# Tuning a helical minibinder against a YceI-like protein

The starting design was a 74-residue minibinder that laid two helices across the strands and loops of a YceI-like domain-containing protein from Marinifilum. All structures and outcomes here were computed, and none was checked by experiment.

Target sequence: MSTKKYILLIPALVIALFACNQEKAKKLSIDKLVNGAEQFEGKRIETEGMAVHFCGAGKKKLKLKSEEGSAVKVIPSNLLLHFSAKYNHKKLKIVGRVDIERVERSFIDQVNSEKTLLCHIDHTPCIDEEWVKRKQETGVADSLSSVEVKSLRDKMQKSGKDYITVVTILADEIEIIKD

Starting design: GERERRRRSLIRRYQRVIPEYKRLKEASRRQYLQFKKQYGDDPAAKRAYEARQRQLRQDYDRQQARVIDEWEAL

On binder helix 1, Y14 lay along target residues P76 to L79 and hydrogen-bonded to the P76 backbone, while I18 rested on target S77 and L170. Further along, Y21 hydrogen-bonded to target E101, and K25 formed salt bridges with target D99 and E101.

On helix 2, E50, R54 and R57 met the target surface formed by R102, E104, S106, F107 and T124. Binder A65, I68 and D69 gathered around target K60. Nearby, V67 touched target L79, and W71 covered both that leucine and its neighbor L80.

## 1. W71I

The model made W71I far less likely to bind than the starting design. The tryptophan had spread across target L79 and L80, and with isoleucine in its place the binder could not be placed reliably. Both side chains are hydrophobic, so the likely difference was shape: a short, branched group cannot match the reach of a broad ring. W71 stayed.

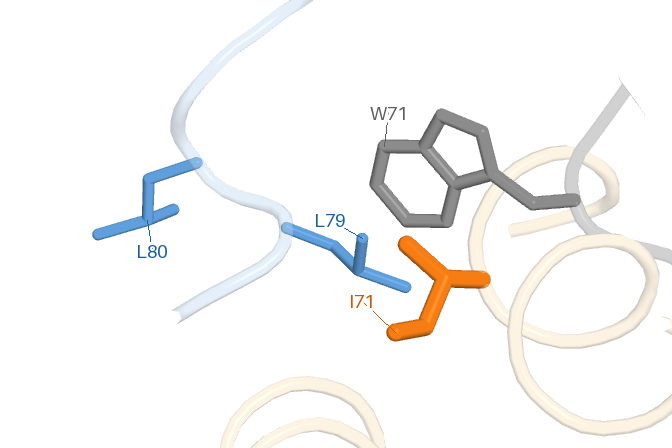
W71I, with the old side chain in gray, the new one in orange, and target L79 and L80 in blue. Throughout, dashed lines are the polar contacts of just the one model drawn; the text counts only contacts that most of the models share.

## 2. Y21K/R54W/D61Q

Together, Y21K/R54W/D61Q were predicted to strengthen binding. K21 replaced the tyrosine's hydrogen bond to target E101 with a salt bridge. R54 had hydrogen-bonded to target S106 and leaned on F107; tryptophan gave up that bond but nestled against target V103, F107, T124 and P125, which offer a large ring plenty of nonpolar surface. D61 had only grazed the target, whereas the longer, neutral Q61 touched and hydrogen-bonded to target T124.

Binder R57 also gained a bond to the backbone of target D122, while K25 lost its pairing with target D99. No single mutation could be credited, and all three entered the working design.

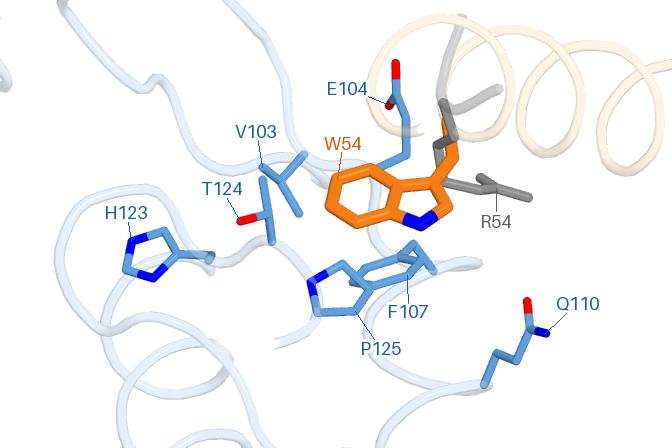
R54W among target V103, F107, T124 and P125.

## 3. W71Y

W71Y left predicted binding about unchanged. Tyrosine kept the contact with target L79 but no longer reached L80. Set beside the isoleucine result, this suggested that an aromatic ring against target L79 mattered more than covering both leucines. The working design retained W71.

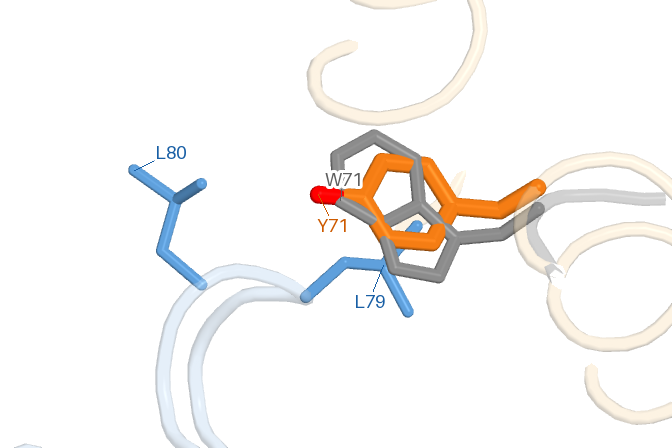
W71Y beside target L79 and L80.

## 4. R7V/K25Y/E50Y

The variant R7V/K25Y/E50Y underperformed in silico. R7 had only brushed target L80, and valine found no lasting partner. Y25 exchanged the lysine's salt bridge with target E101 for a hydrogen bond to the R102 backbone. Y50 removed an acid from beside target E104, but merely rested on target S106, to which the glutamate had hydrogen-bonded.

The binder also moved on the target. The lost polar contacts may have helped hold it in register, although the mutations' effects could not be separated. None was kept.

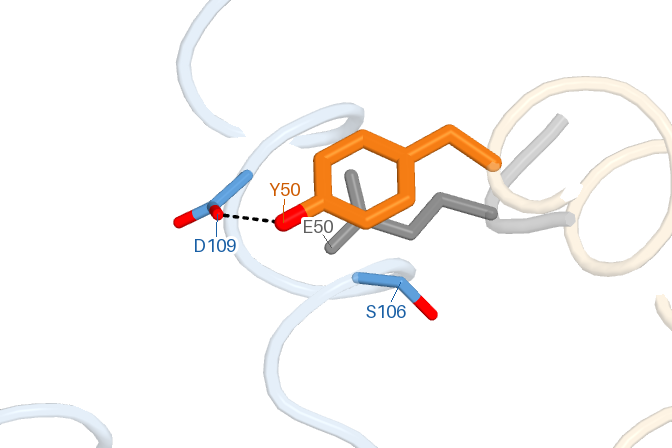
E50Y near target S106 and D109, with the previous binder superimposed on the new pose.

## 5. K25L/E50A

K25L/E50A was expected to hurt binding. Leucine could not replace the salt bridge from K25 to target E101 and made no persistent contact. Alanine still touched target S106 but lacked the glutamate's hydrogen bond. Elsewhere, binder R29 paired with target E104, while W54 came away from target V103 and T124.

For a second time, removing the like-charge pairing of binder E50 and target E104 brought no net benefit. Both variants also removed K25, however, so neither revealed the value of E50 alone. The working design was unchanged.

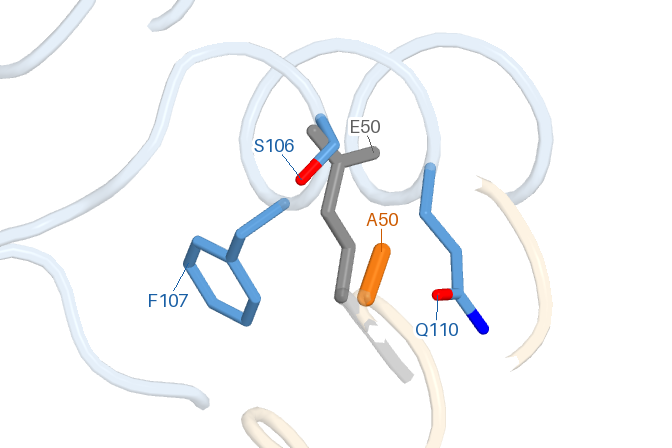
E50A near target S106, F107 and Q110, with the previous binder overlaid on the new pose.

## 6. Y14L/I18Y/Q61H

With Y14L/I18Y/Q61H, the design was much less likely to bind, by the model. Y14 had supplied a ring and a hydrogen bond to the target's P76 to L79 segment, I18 had sat on target L170, and Q61 had bonded to target T124. No dependable arrangement emerged for the variant, so there were no new contacts to inspect. Loss of the Y14 hydroxyl and crowding at position 18 were both plausible causes. The mutations were discarded.

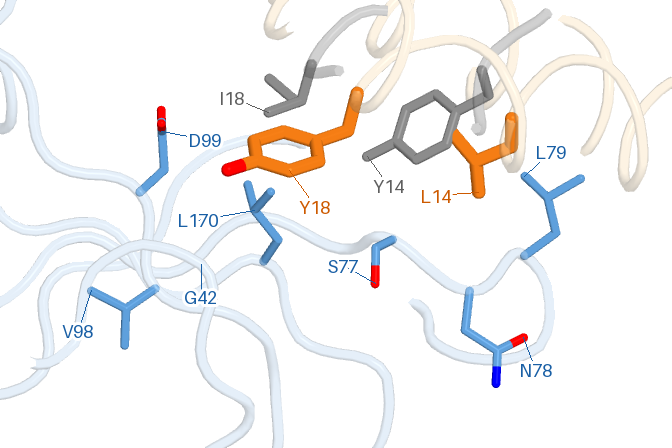
Y14L and I18Y with target S77, N78, L79 and L170.

## 7. E72R

The single mutation E72R was predicted to weaken binding. Glutamate had made only glancing contact with target G58 and K60. Arginine lay against G58 and hydrogen-bonded to its backbone, and binder I11 and Q61 picked up contacts with target L79 and D122, respectively.

These gains did not explain the result. One possibility is that a positive charge was unwelcome beside the target's lysine-rich loop, K59 to K61. E72 remained.

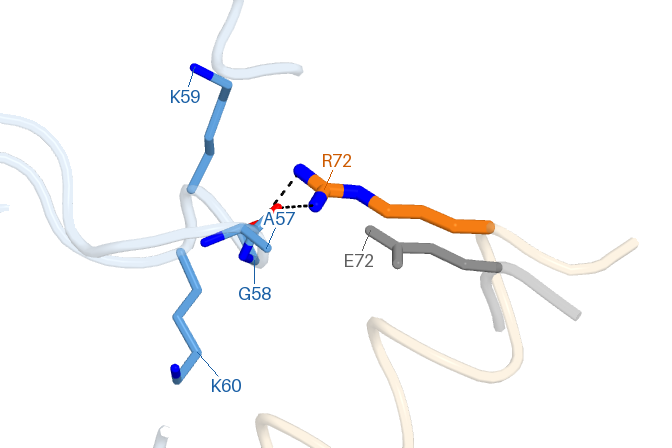
E72R alongside target A57, G58, K59 and K60.

## 8. K21M/W71Y

K21M/W71Y outperformed the working design in silico. Methionine gave up the salt bridge to target E101 without settling on another partner, and Y71 again touched target L79 but not L80. Binder E72 gained a salt bridge with target K60 and I68 reached target A57, while W54 lost touch with target V103 and T124.

Because W71Y alone had been neutral in the same background, the comparison pointed to K21M, at least in the company of Y71. Its direct contacts offered no reason, though methionine favors helices and may have altered how the binder settled. Both mutations were carried forward.

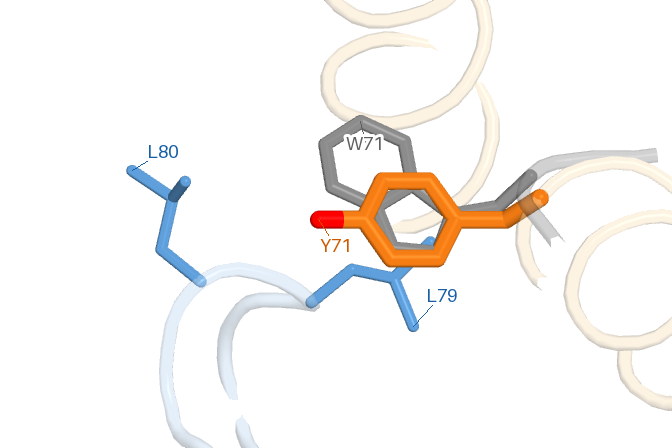
W71Y in the double mutant, next to target L79 and L80.

## 9. I18V/Y71I

A large loss of binding was predicted for I18V/Y71I. The variant shortened the side chain that met target L170 and removed the ring that met target L79, and no convincing complex resulted. This echoed the earlier isoleucine at position 71, so the effect of valine at 18 remained unknown. Neither mutation was adopted.

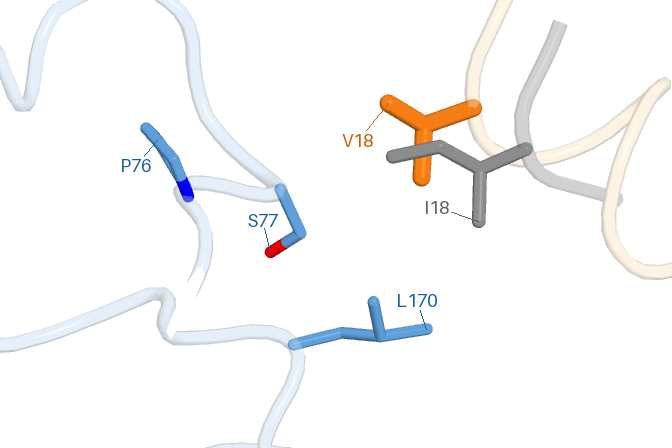
I18V near target P76, S77 and L170.

## 10. R57W

R57W was expected to hurt binding badly. Arginine had formed a salt bridge with target E101 while lying against T124. Tryptophan preserved only the latter contact, and packing was also lost between binder Q61 and target T124, and between I68 and target A57. A rigid, neutral ring was apparently a poor substitute for a flexible cation beside this acidic part of the target. R57 stayed.

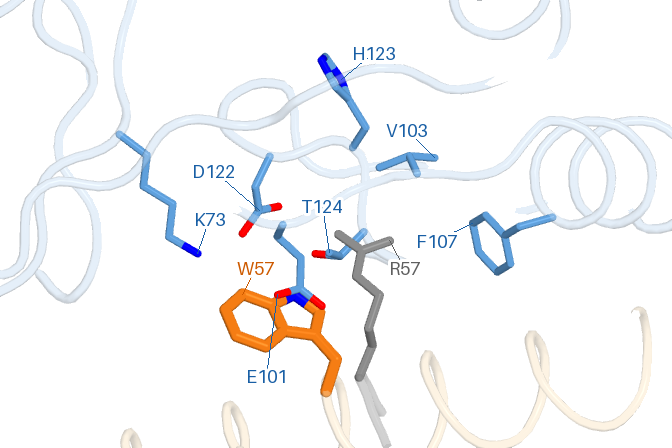
R57W among target E101, V103, D122 and T124.

## 11. R57K/D69Q/Y71W

In silico, R57K/D69Q/Y71W underperformed by a wide margin. Lysine kept the positive charge but held neither of the arginine's contacts, with target E101 and T124. D69 had been marginal to the interface, Q69 made no stable contact, and W71 again covered target L79 and L80. The binder changed position, and E50 left target E104 and S106.

Since tryptophan and tyrosine had been comparable at 71, suspicion fell on the shorter reach of K57, though D69Q could not be excluded. The variant was set aside.

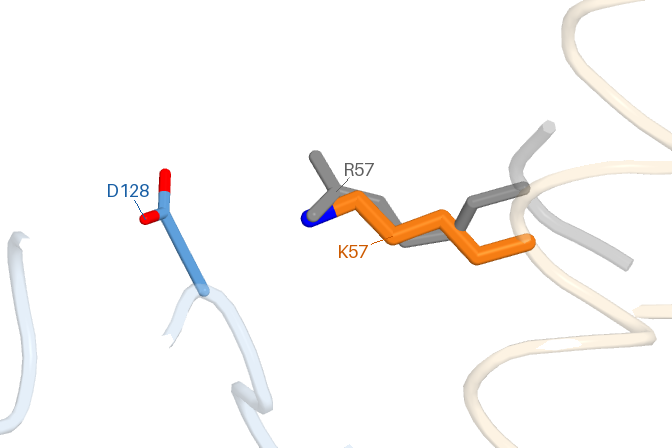
R57K and target D128, with the previous binder aligned to the new pose.

## 12. K22I

K22I made the design more likely to bind, by the model. Lysine had formed salt bridges with target E41 and D99; isoleucine instead fitted against D99 and L170. Binder K25 now paired with target D99 and hydrogen-bonded to the I100 backbone, and I11 reached target L79, although some helix 2 contacts lapsed, including the bridge from E72 to target K60.

Exposed salt bridges often contribute little because water competes for both partners. Covering the target leucine while K25 took over the aspartate was probably the better arrangement. I22 joined the working design.

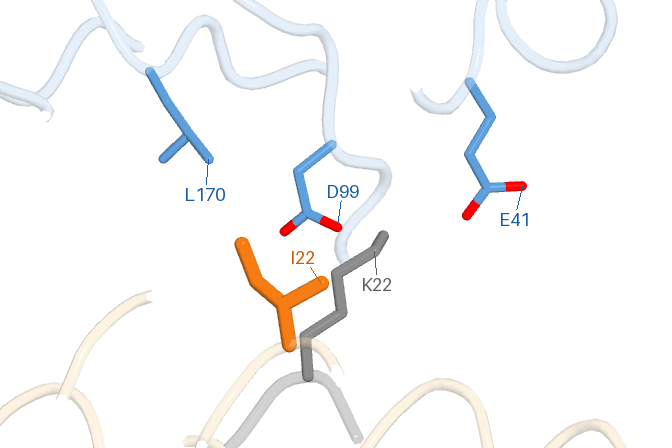
K22I facing target E41, D99 and L170.

## 13. Q61N/V67P/D69R

Q61N/V67P/D69R was predicted to weaken binding sharply. Q61 had hydrogen-bonded to target K61 and T124, but asparagine, one carbon shorter, scarcely reached the surface. Proline lost the valine's faint contact with target L79 and may have distorted helix 2, since it cannot donate a backbone hydrogen bond. D69R reversed a charge and removed a salt bridge with target K60. Any of these could have contributed, and all were dropped.

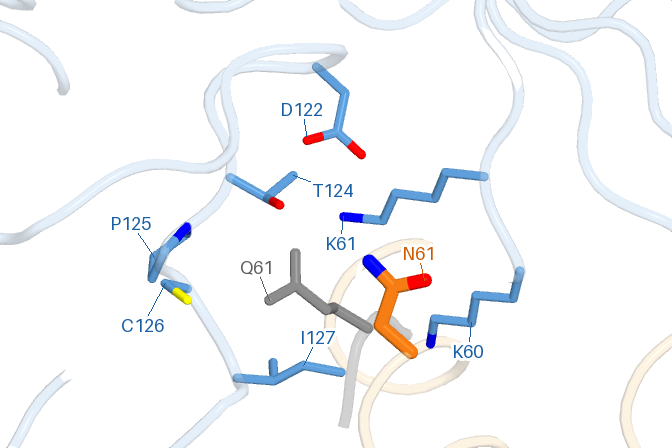
Q61N near target K61, T124 and I127.

## 14. R57W

Repeated in the updated working design, R57W again underperformed severely in silico. This time arginine had been resting on target V103 without a salt bridge, and the tryptophan variant could not be positioned with confidence. Loss of the bridge to target E101 therefore could not account for both results; the ring's bulk or the loss of positive charge more generally fitted better. Arginine was retained.

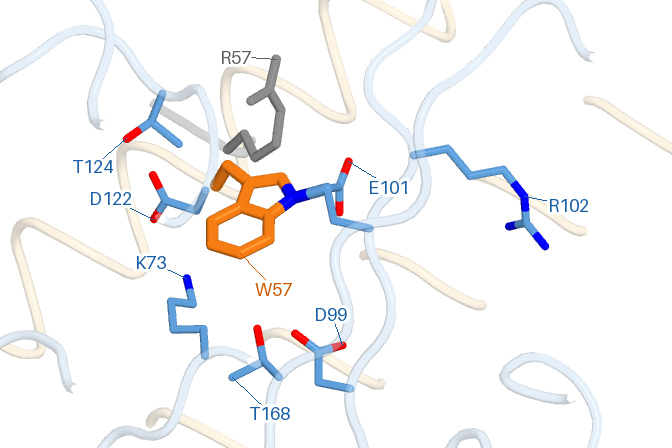
R57W with target D99, E101, R102, D122 and T124.

## 15. I22Y

The model judged I22Y far less likely to bind. Tyrosine lost the isoleucine's fit against target D99 and L170 and found no consistent replacement. The binder shifted, separating Q15 from target N78 and breaking the bond from K25 to the backbone of target I100. The site seemed to suit a compact hydrophobic group better than a large ring, and I22 was kept.

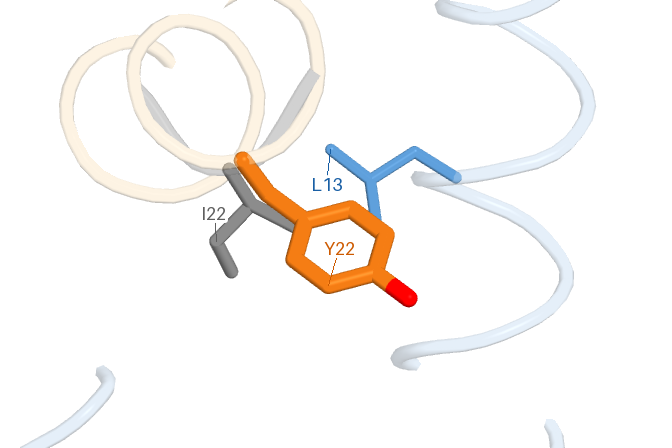
I22Y and target L13, with the previous binder superimposed on the new pose.

## The final design and what the target favors

The best design was variant 12, which carried Y21M/K22I/R54W/D61Q/W71Y relative to the start. It was predicted to be far more likely to bind than the starting design, with a confidently modelled interface.

Final design: GERERRRRSLIRRYQRVIPEMIRLKEASRRQYLQFKKQYGDDPAAKRAYEARQWQLRQDYQRQQARVIDEYEAL

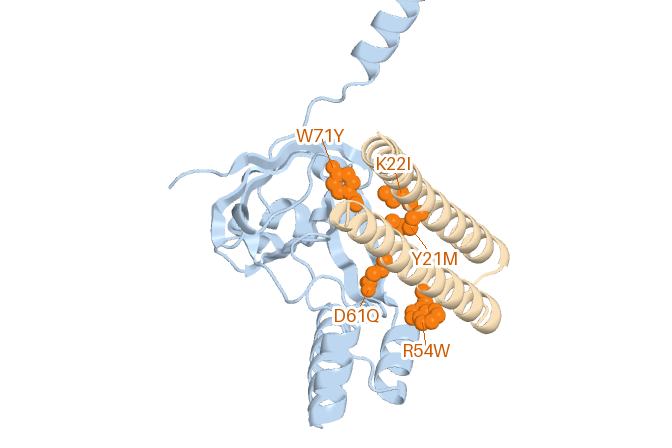
The final complex, with the target in pale blue, the binder in pale orange, and side chains that differ from the start as orange spheres.

The predictions favor aromatic residues against the target's P76 to L80 segment: tyrosine or tryptophan at binder position 71, and probably tyrosine at 14, which was never changed alone. At 22 they favor a compact hydrophobic side chain on target L170, with lysine at 25 serving the neighboring acid, target D99. Position 21 needed no salt bridge and did well as methionine.

On helix 2, the favored set is tryptophan at 54 on target F107, arginine at 57, and glutamine at 61 reaching target K61 and T124, although 54 and 61 were only varied in combinations. Acidic residues at 69 and 72 complement target K60 and K59.

The predictions argue against isoleucine at 71, bulky rings at 22 or 57, and arginine facing the target's lysine loop. With less certainty, they also discourage proline within helix 2 and replacing K25 and E50 together.